The target is 3-dehydroquinate dehydratase from Thermococcus gammatolerans: MIAGVVVARNAREAVAKIREGNADLYEVRLDRFESFELAPLKPFADRLIITIRRAEEGGFRRIPEEERLELYRRAMTLKPRYVDVEARSEIAGEVMREARKRRVGVILSHHDFEGTPPFETLMEILQGMASMAPDVVKIVPTANSHLDNVRVLRLYEHAENLVAFCMGPLGRISRLFSALLAPFTYASLEKAVAPGQMSVEELRQLLVMLDGR

The starting design is a 71-residue minibinder: MSKLLSAEEQLDLFLKIARKGFKKYKKNKGGKGKSKIDVLLDIMEELVKKFEEEEEEEEEEEEEEEEEDDF

Here is the predicted structure of the unmutated complex.
Amino acid sequence: MIAGVVVARNAREAVAKIREGNADLYEVRLDRFESFELAPLKPFADRLIITIRRAEEGGFRRIPEEERLELYRRAMTLKPRYVDVEARSEIAGEVMREARKRRVGVILSHHDFEGTPPFETLMEILQGMASMAPDVVKIVPTANSHLDNVRVLRLYEHAENLVAFCMGPLGRISRLFSALLAPFTYASLEKAVAPGQMSVEELRQLLVMLDGR
Amino acid sequence: MSKLLSAEEQLDLFLKIARKGFKKYKKNKGGKGKSKIDVLLDIMEELVKKFEEEEEEEEEEEEEEEEEDDF
């Protein structure tokens, strides 16, 4: 399965992109929204990943933690397929508790924009996140060499509900292999992508080619 | 890092190496008892080596050209 990343400033703009999208799931980043009237998203809720990304882990803007928690609560009334909250966030426990109460899936995430730690550290991160009992663990460091992808992809030998790949132009290998190893992986709905990113269209073509088509 | 393979070059190498590895996996009923994950990780390691080798060759060729121009 492919989760298409939706770049939008409000729910109506997001819906327009979802309707024209060719993904199985859609990640909507509320940290990018300028207004929070979420009702237009309701018809798509069972295919949504709702994320209010914290600034420390690549959020579009800084949103106070109390406000982020309120946005998660409002988003969960839609009953999305998943919410994505960072393991290191002060609100992670409360978001997970609210999600369980509403039977919303939880992606627990970790992003490192500086690099990729040693494998032993990656395993400690994975094990610590898994102990919180999320539905999916997501680990996304930054590749500073092609070898960094190897350490990250070896995590798949130790977990089943894992999404792991590297950011950056040197992380493309782990993005390609996450499509084959993860329960789902992320791709851009945009046709023009930054170095290292993959479009939904590109990723689908790749999967077809590997199946011998 | 002076020069990276383009996204198209990386995709071409990925397809070449992955198809070859999957063909070998199917021929040997998953290799010599290797799981699908193990085969994918072997393909990935070969691909990483190939990316690094090609990028190093491009860097060395550029450095050699610059040294030759210093006459």
């Amino acid at each position: 399965m492919i989760a298409g990343v939706v770049v939008a400033r409000n729910a109506r703009e997001a819906v327009a992109k979802i309707r024209e999208g060719n993904a199985d799931l859609y990640e909507v980043r509320l940290d990018r929204f300028e207004s929070f009237e979420l009702a237009p998203l309701k018809p798509f809720a069972d295919r949504l990943i709702i994320t209010i990304r914290r600034a420390e882990e690549g959020g579009f803007r800084r949103i106070p933690e109390e406000e982020r928690l309120e946005l998660y609560r409002r988003a969960m009334t839609l009953k999305p397929r998943y919410v994505d909250v960072e393991a290191r966030s002060e609100i992670a426990g409360e978001v997970m508790r609210e999600a369980r109460k509403r039977r919303v899936g939880v992606i627990l995430s970790h992003h490192d924009f500086e690099g990729t730690p040693p494998f032993e550290t990656l395993m400690e991160i994975l094990q610590g996140m898994a102990s919180m009992a999320p539905d999916v663990v997501k680990i996304v460091p930054t590749a500073n060499s092609h070898l960094d992808n190897v350490r990250v992809l070896r995590l798949y030998e130790h977990a089943e509900n894992l999404v792991a790949f590297c950011m950056g132009p040197l992380g493309r290998i782990s993005r390609l292999f996450s499509a084959l190893l993860a329960p789902f992986t992320y791709a851009s709905l945009e046709k023009a992508v930054a170095p290292g990113q993959m479009s939904v269209e590109e990723l689908r073509q790749l999967l077809v080619m590997l199946d011998g088509r | 890092m002076s020069k990276l393979l383009s996204a198209e070059e990386q995709l071409d190498l990925f397809l070449k190496i992955a198809r070859k590895g999957f063909k070998k996996y199917k021929k040997n009923k998953g290799g010599k008892g290797k799981s699908k994950i193990d085969v994918l990780l072997d393909i990935m390691e070969e691909l990483v080596k190939k990316f690094e080798e090609e990028e190093e060759e491009e860097e060395e060729e550029e450095e050699e050209e610059e040294e030759e121009d210093d006459f």

The site is a mostly helical surface with a hydrophobic floor that includes Leu153, Ile173, Leu176, Phe177, Leu180 and Leu181 and extends to Leu206, Met209 and Leu210. The target's His146, Arg154, Glu157 and Arg172 add polar groups. The binder lays two helices across this surface; below, residues numbered up to 71 are the binder's, and higher numbers are the target's. All structures and binding effects described here come from computation, and none has been measured.

## Variant 1: positions 1, 19 and 45

With isoleucine in place of Met1, phenylalanine in place of Arg19 and valine in place of Glu45, predicted binding is about the same as at the start. On the second helix, position 45 trades a salt bridge with the target's Arg154 for hydrophobic contact with Val150, perhaps an even exchange. Position 1 still has no steady partner, and position 19 still only grazes Met209. The starting design stays.

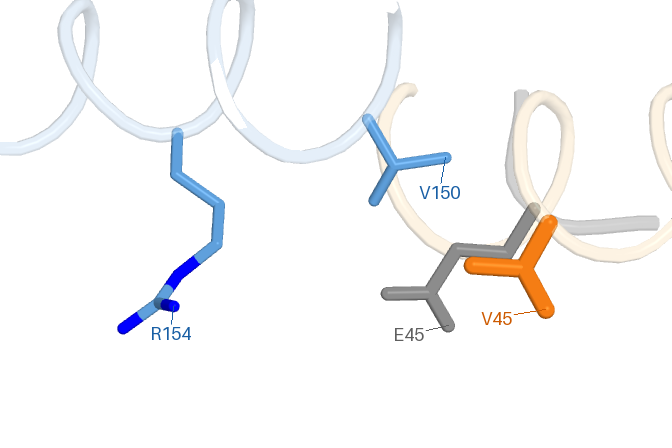
Valine in place of Glu45, with the old side chain gray, the new one orange, and the target's Val150 and Arg154 blue. These views use one predicted model apiece and draw its polar contacts as dashes; the text follows the consensus of the predictions, so the two can differ.

## Variant 2: position 48

Isoleucine in place of Val48 underperforms in silico. Valine lies against the target's His146, Leu147 and Ile173, whereas isoleucine loses Ile173 despite being larger. The extra carbon may fit awkwardly here, and the replacement is dropped.

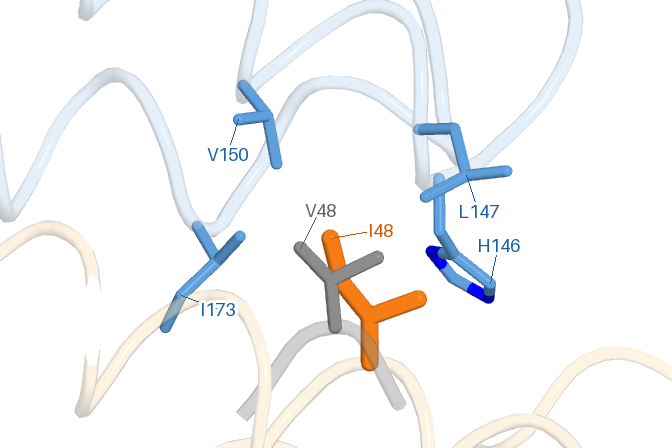
Isoleucine in place of Val48, beside the target's His146, Leu147, Val150 and Ile173.

## Variant 3: positions 37 and 41

Valine in place of Ile37 and isoleucine in place of Leu41 make predicted binding stronger. These positions sit a turn apart on the second helix. Val37 keeps the target's Leu181 and adds Tyr156 and Glu157, while Ile41 keeps Leu153 and exchanges Glu157 for Arg154. Both remain aliphatic, so better shape matching is the likely reason, though neither can be credited alone. This becomes the best design so far.

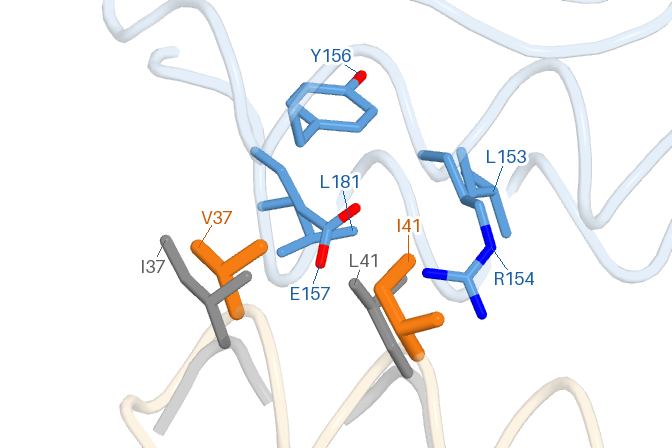
Valine in place of Ile37 and isoleucine in place of Leu41, with the target's Leu153, Arg154, Tyr156, Glu157 and Leu181.

## Variant 4: positions 11, 40 and 41

Tryptophan in place of Leu11, isoleucine in place of Leu40 and leucine in place of Ile41 leave predicted binding essentially unchanged. The indole reaches beyond the target's Leu206 to Arg172 and Ile173, position 40 keeps its partners, and Leu41 regains Glu157. Losses elsewhere, including Phe14's contact with Leu210, may offset these gains. Nothing is carried forward.

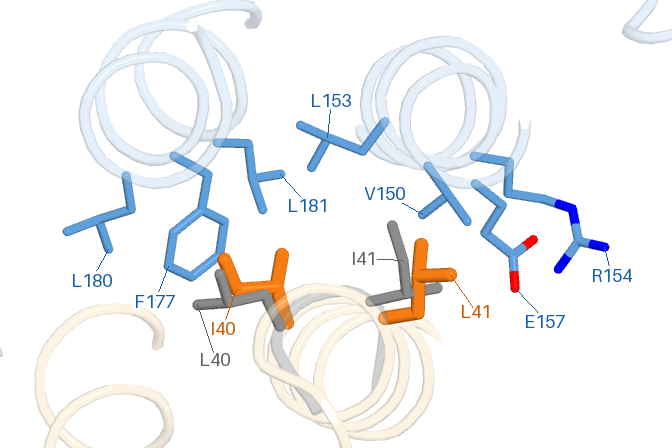
Isoleucine in place of Leu40 and leucine in place of Ile41, near the target's Leu153, Glu157, Phe177 and Leu180.

## Variant 5: position 15

The modelled interface deteriorates with serine in place of Leu15. From the first helix, leucine rests on the target's Met209 and Leu210, which serine only skims. A short polar side chain probably leaves this greasy patch poorly covered, and leucine stays.

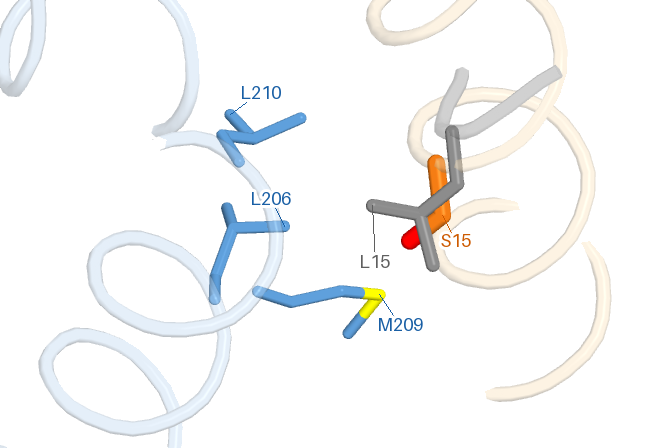
Serine in place of Leu15, facing the target's Leu206, Met209 and Leu210.

## Variant 6: positions 43 and 47

Aspartate in place of Ile43 and valine in place of Leu47 perform about as well in silico as the best design so far. Both old side chains touch the target's Phe177, and Leu47 also meets Ile173; neither new one has a steady partner. The binder shifts, however, and its N-terminal loop picks up Ser145, His146 and Leu170, which may compensate. The pair is not adopted.

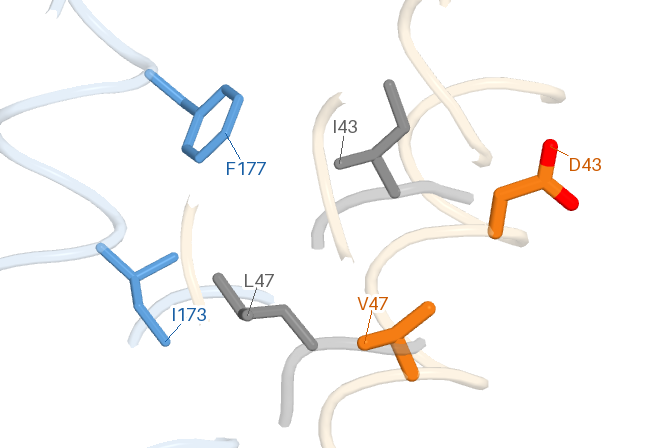
Aspartate in place of Ile43 and valine in place of Leu47, with the target's Ile173 and Phe177.

## Variant 7: position 43

Valine in place of Ile43 is expected to hurt. It still touches the target's Phe177, but the binder's neighbouring Leu40 loses that ring. Packing around Phe177 may loosen without the repositioning seen in the previous variant. Isoleucine is retained.

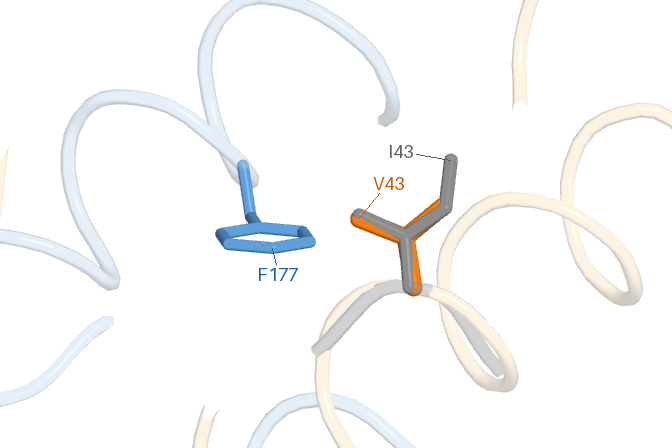
Valine in place of Ile43, beside the target's Phe177.

## Variant 8: positions 14, 41 and 51

With tryptophan in place of Phe14, glutamate in place of Ile41 and asparagine in place of Phe51, predicted binding is far weaker. Beforehand, Phe14 nestles among the target's Ile173, Leu176, Phe177 and Leu210, Ile41 covers Leu153 and Arg154, and Phe51 meets His146. The variant cannot be placed reliably, so its contacts are unknown. Crowding at 14, a negative charge near Glu157 and the lost ring at 51 are all plausible causes. All are discarded.

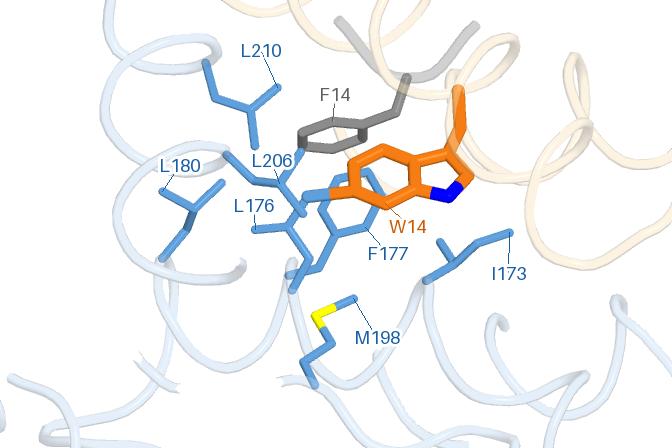
Tryptophan in place of Phe14, with target residues including Ile173, Leu176, Phe177 and Leu210.

## Variant 9: positions 4, 40 and 44

A variant with asparagine in place of Leu4, phenylalanine in place of Leu40 and leucine in place of Met44 underperforms in silico. Asn4 still meets the target's Leu170. Phe40 keeps Phe177 but loses Leu180 and Leu181, and Leu44 gives up Asn149 and Leu153 for Val150. Poorer coverage of the hydrophobic floor may outweigh new backbone hydrogen bonds near the binder's N-terminus. The set is dropped.

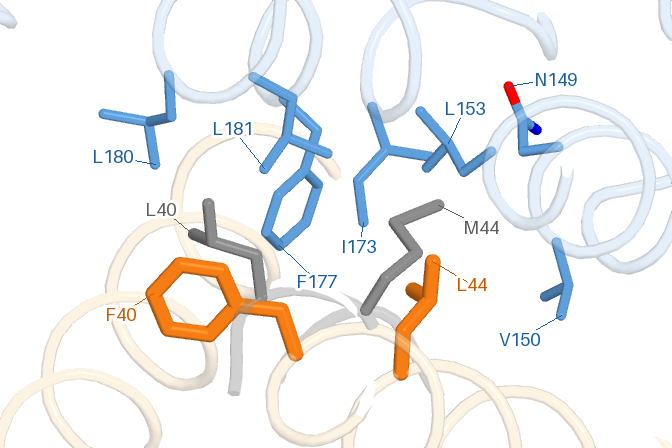
Leucine in place of Met44 and phenylalanine in place of Leu40, with the target's Leu153, Phe177, Leu180 and Leu181.

## Variant 10: position 19

Predicted binding is slightly weaker with glutamine in place of Arg19. Both side chains brush the target's Met209, and glutamine also grazes Arg213. The binder's Lys23 now approaches Arg213, so repulsion may contribute, but these marginal contacts explain little. Arginine stays.

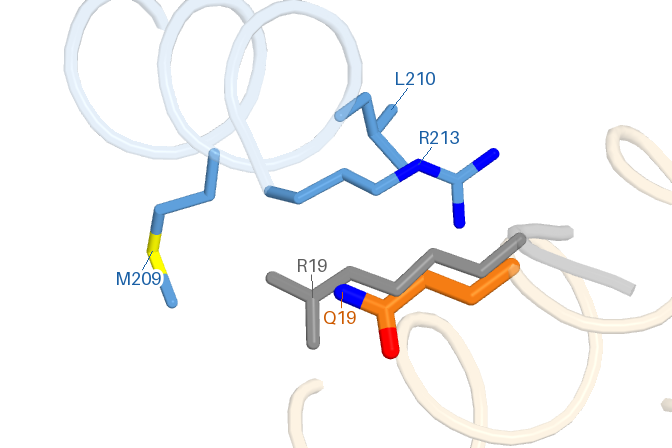
Glutamine in place of Arg19, near the target's Met209, Leu210 and Arg213.

## Variant 11: positions 15, 44 and 55

Methionine in place of Leu15, glutamine in place of Met44 and threonine in place of Glu55 are together expected to hurt. Met15 adds the target's Leu206, but Gln44 loses Asn149, Leu153 and Ile173, leaving a polar side chain against Val150 and Phe177. Thr55 lacks glutamate's hydrogen bond to His146. Either loss could matter, and none of the replacements is kept.

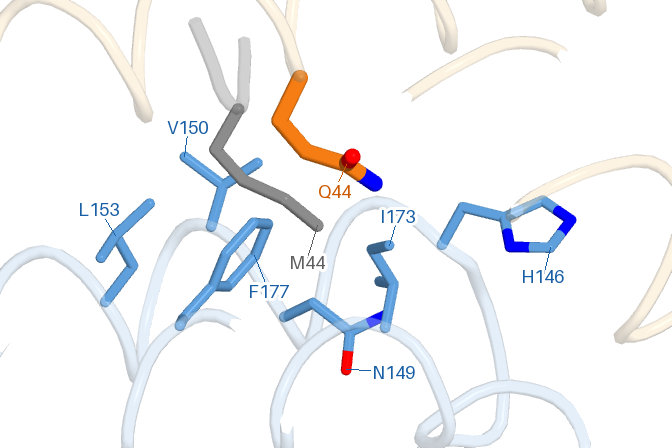
Glutamine in place of Met44, among the target's Asn149, Val150, Leu153, Ile173 and Phe177.

## Variant 12: positions 22, 48 and 68

With leucine in place of Phe22, isoleucine in place of Val48 and aspartate in place of Glu68, the modelled interface improves slightly. Leu22 keeps the target's Leu210, Ile48 holds His146 but loses Leu147 and Val150, and position 68 still has no steady contact. The binder's Met44 picks up Val150, yet the contacts offer no clear explanation. Ile48 was unfavourable alone in the starting design, which hints that the benefit lies elsewhere. All three pass into the best design so far.

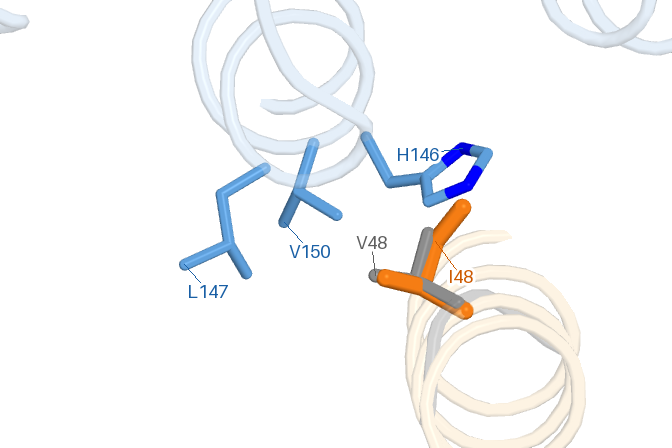
Isoleucine in place of Val48, with the target's His146, Leu147 and Val150.

## Variant 13: position 7

Phenylalanine in place of Ala7 outperforms the best design so far in silico. Near the start of the first helix, alanine reaches only the target's Arg172, while the ring extends to Ile173 and Met198 as well. It probably buries nonpolar surface that a methyl group leaves open, and it is carried forward.

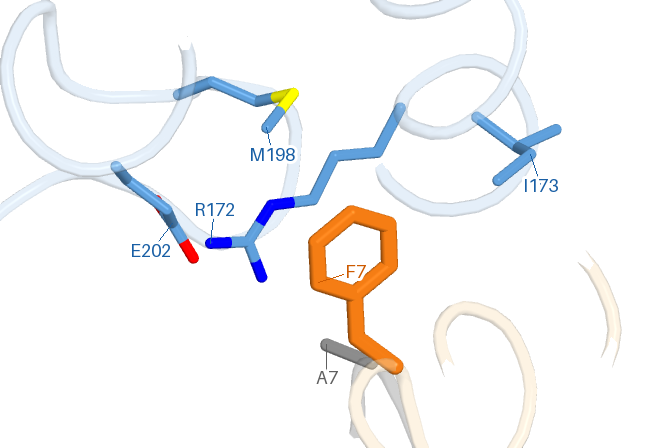
Phenylalanine in place of Ala7, with the target's Arg172, Ile173, Met198 and Glu202.

## Variant 14: position 22

Restoring phenylalanine in place of Leu22 makes predicted binding far weaker. Leucine now only grazes the target's Leu210, whereas the ring engages both Leu180 and Leu210. Elsewhere, though, Leu4 loses Leu170, Phe14 loses Ile173, and Arg19 loses the hydrogen bond it now makes to the backbone of Met209. The bulkier residue may gain locally while unseating the first helix. Leucine stays.

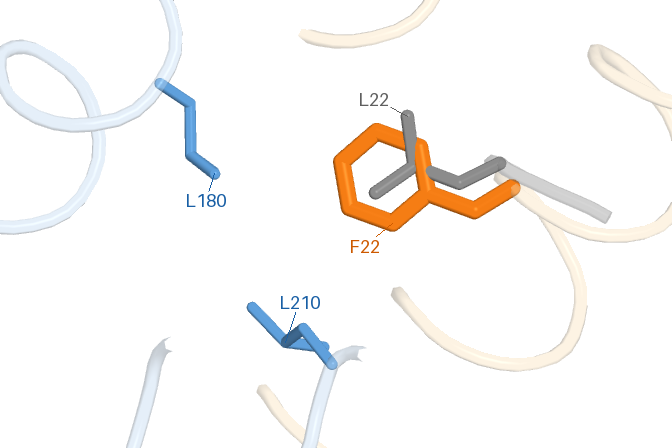
Phenylalanine in place of Leu22, beside the target's Leu180 and Leu210.

## Variant 15: position 43

Tyrosine in place of Ile43 underperforms by a wide margin in silico. Isoleucine sits against the target's Phe177, but the variant yields no trustworthy bound arrangement to compare. The large phenol ring may simply not fit, and it is rejected.

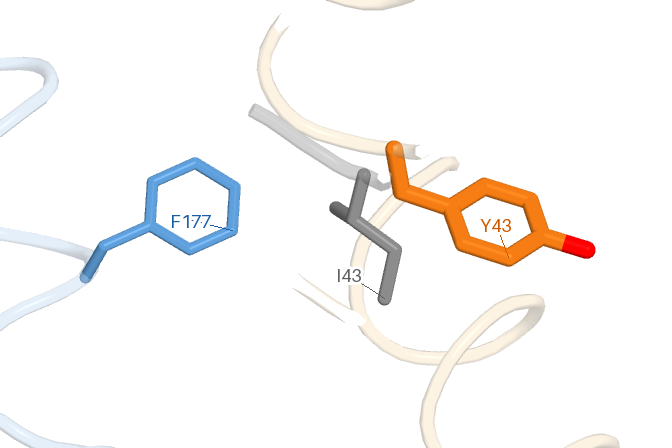
Tyrosine in place of Ile43, with the target's Phe177.

## Variant 16: positions 16, 19 and 49

Glutamate in place of Lys16, lysine in place of Arg19 and glutamate in place of Lys49 make little difference to predicted binding. Positions 16 and 49 have no steady target partner with either charge. Lys19 exchanges the hydrogen bond to the target's Met209 backbone for contact with Leu210, apparently at little net cost. The replacements are not adopted.

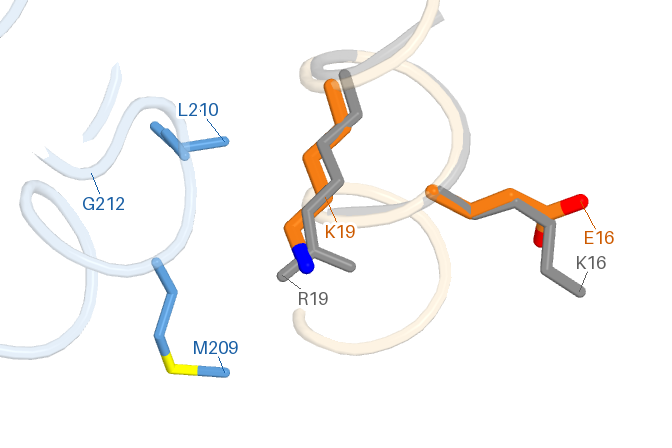
Lysine in place of Arg19 and glutamate in place of Lys16, with the target's Met209, Leu210 and Gly212.

## What the predictions favor

The best design overall is variant 13: MSKLLSFEEQLDLFLKIARKGLKKYKKNKGGKGKSKVDVLIDIMEELIKKFEEEEEEEEEEEEEEEEDDDF

It differs from the start by Phe7, Leu22, Val37, Ile41, Ile48 and Asp68. Its predicted binding is far stronger, although confidence in the modelled interface is only moderate.

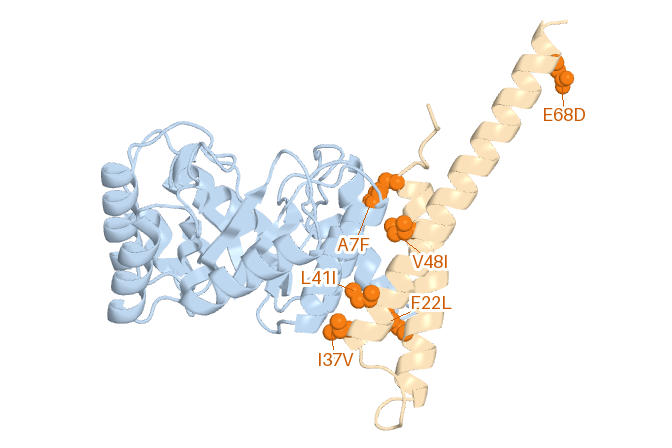
The final complex, with the target pale blue, the binder pale orange, and side chains that differ from the start as orange spheres.

The predictions favor two helices presenting a closely fitted hydrophobic face. On the first, an aromatic ring at 7 covers the target's Arg172, Ile173 and Met198, Phe14 occupies the central floor, and leucines at 11 and 15 cover Leu206, Met209 and Leu210. Position 22 does better with leucine than phenylalanine, at least alongside Phe7.

On the second helix, they favor Val37 and Ile41 as a pair, with Leu40, Ile43, Met44 and Leu47 supplying medium-sized nonpolar side chains around the target's Phe177 and its neighbours. Glu45 pairs with Arg154 and Glu55 with His146, though each polar interaction disappears in a variant whose predicted binding holds steady.

The clearest things to avoid are serine at 15, phenylalanine at 22, and valine or tyrosine at 43. Larger rings at 14 and 40 and polar residues at 41, 44 and 51 are also suspect, but only from combined replacements. Added bulk is expected to help where it reaches uncovered hydrophobic surface while leaving the rest of the binder seated.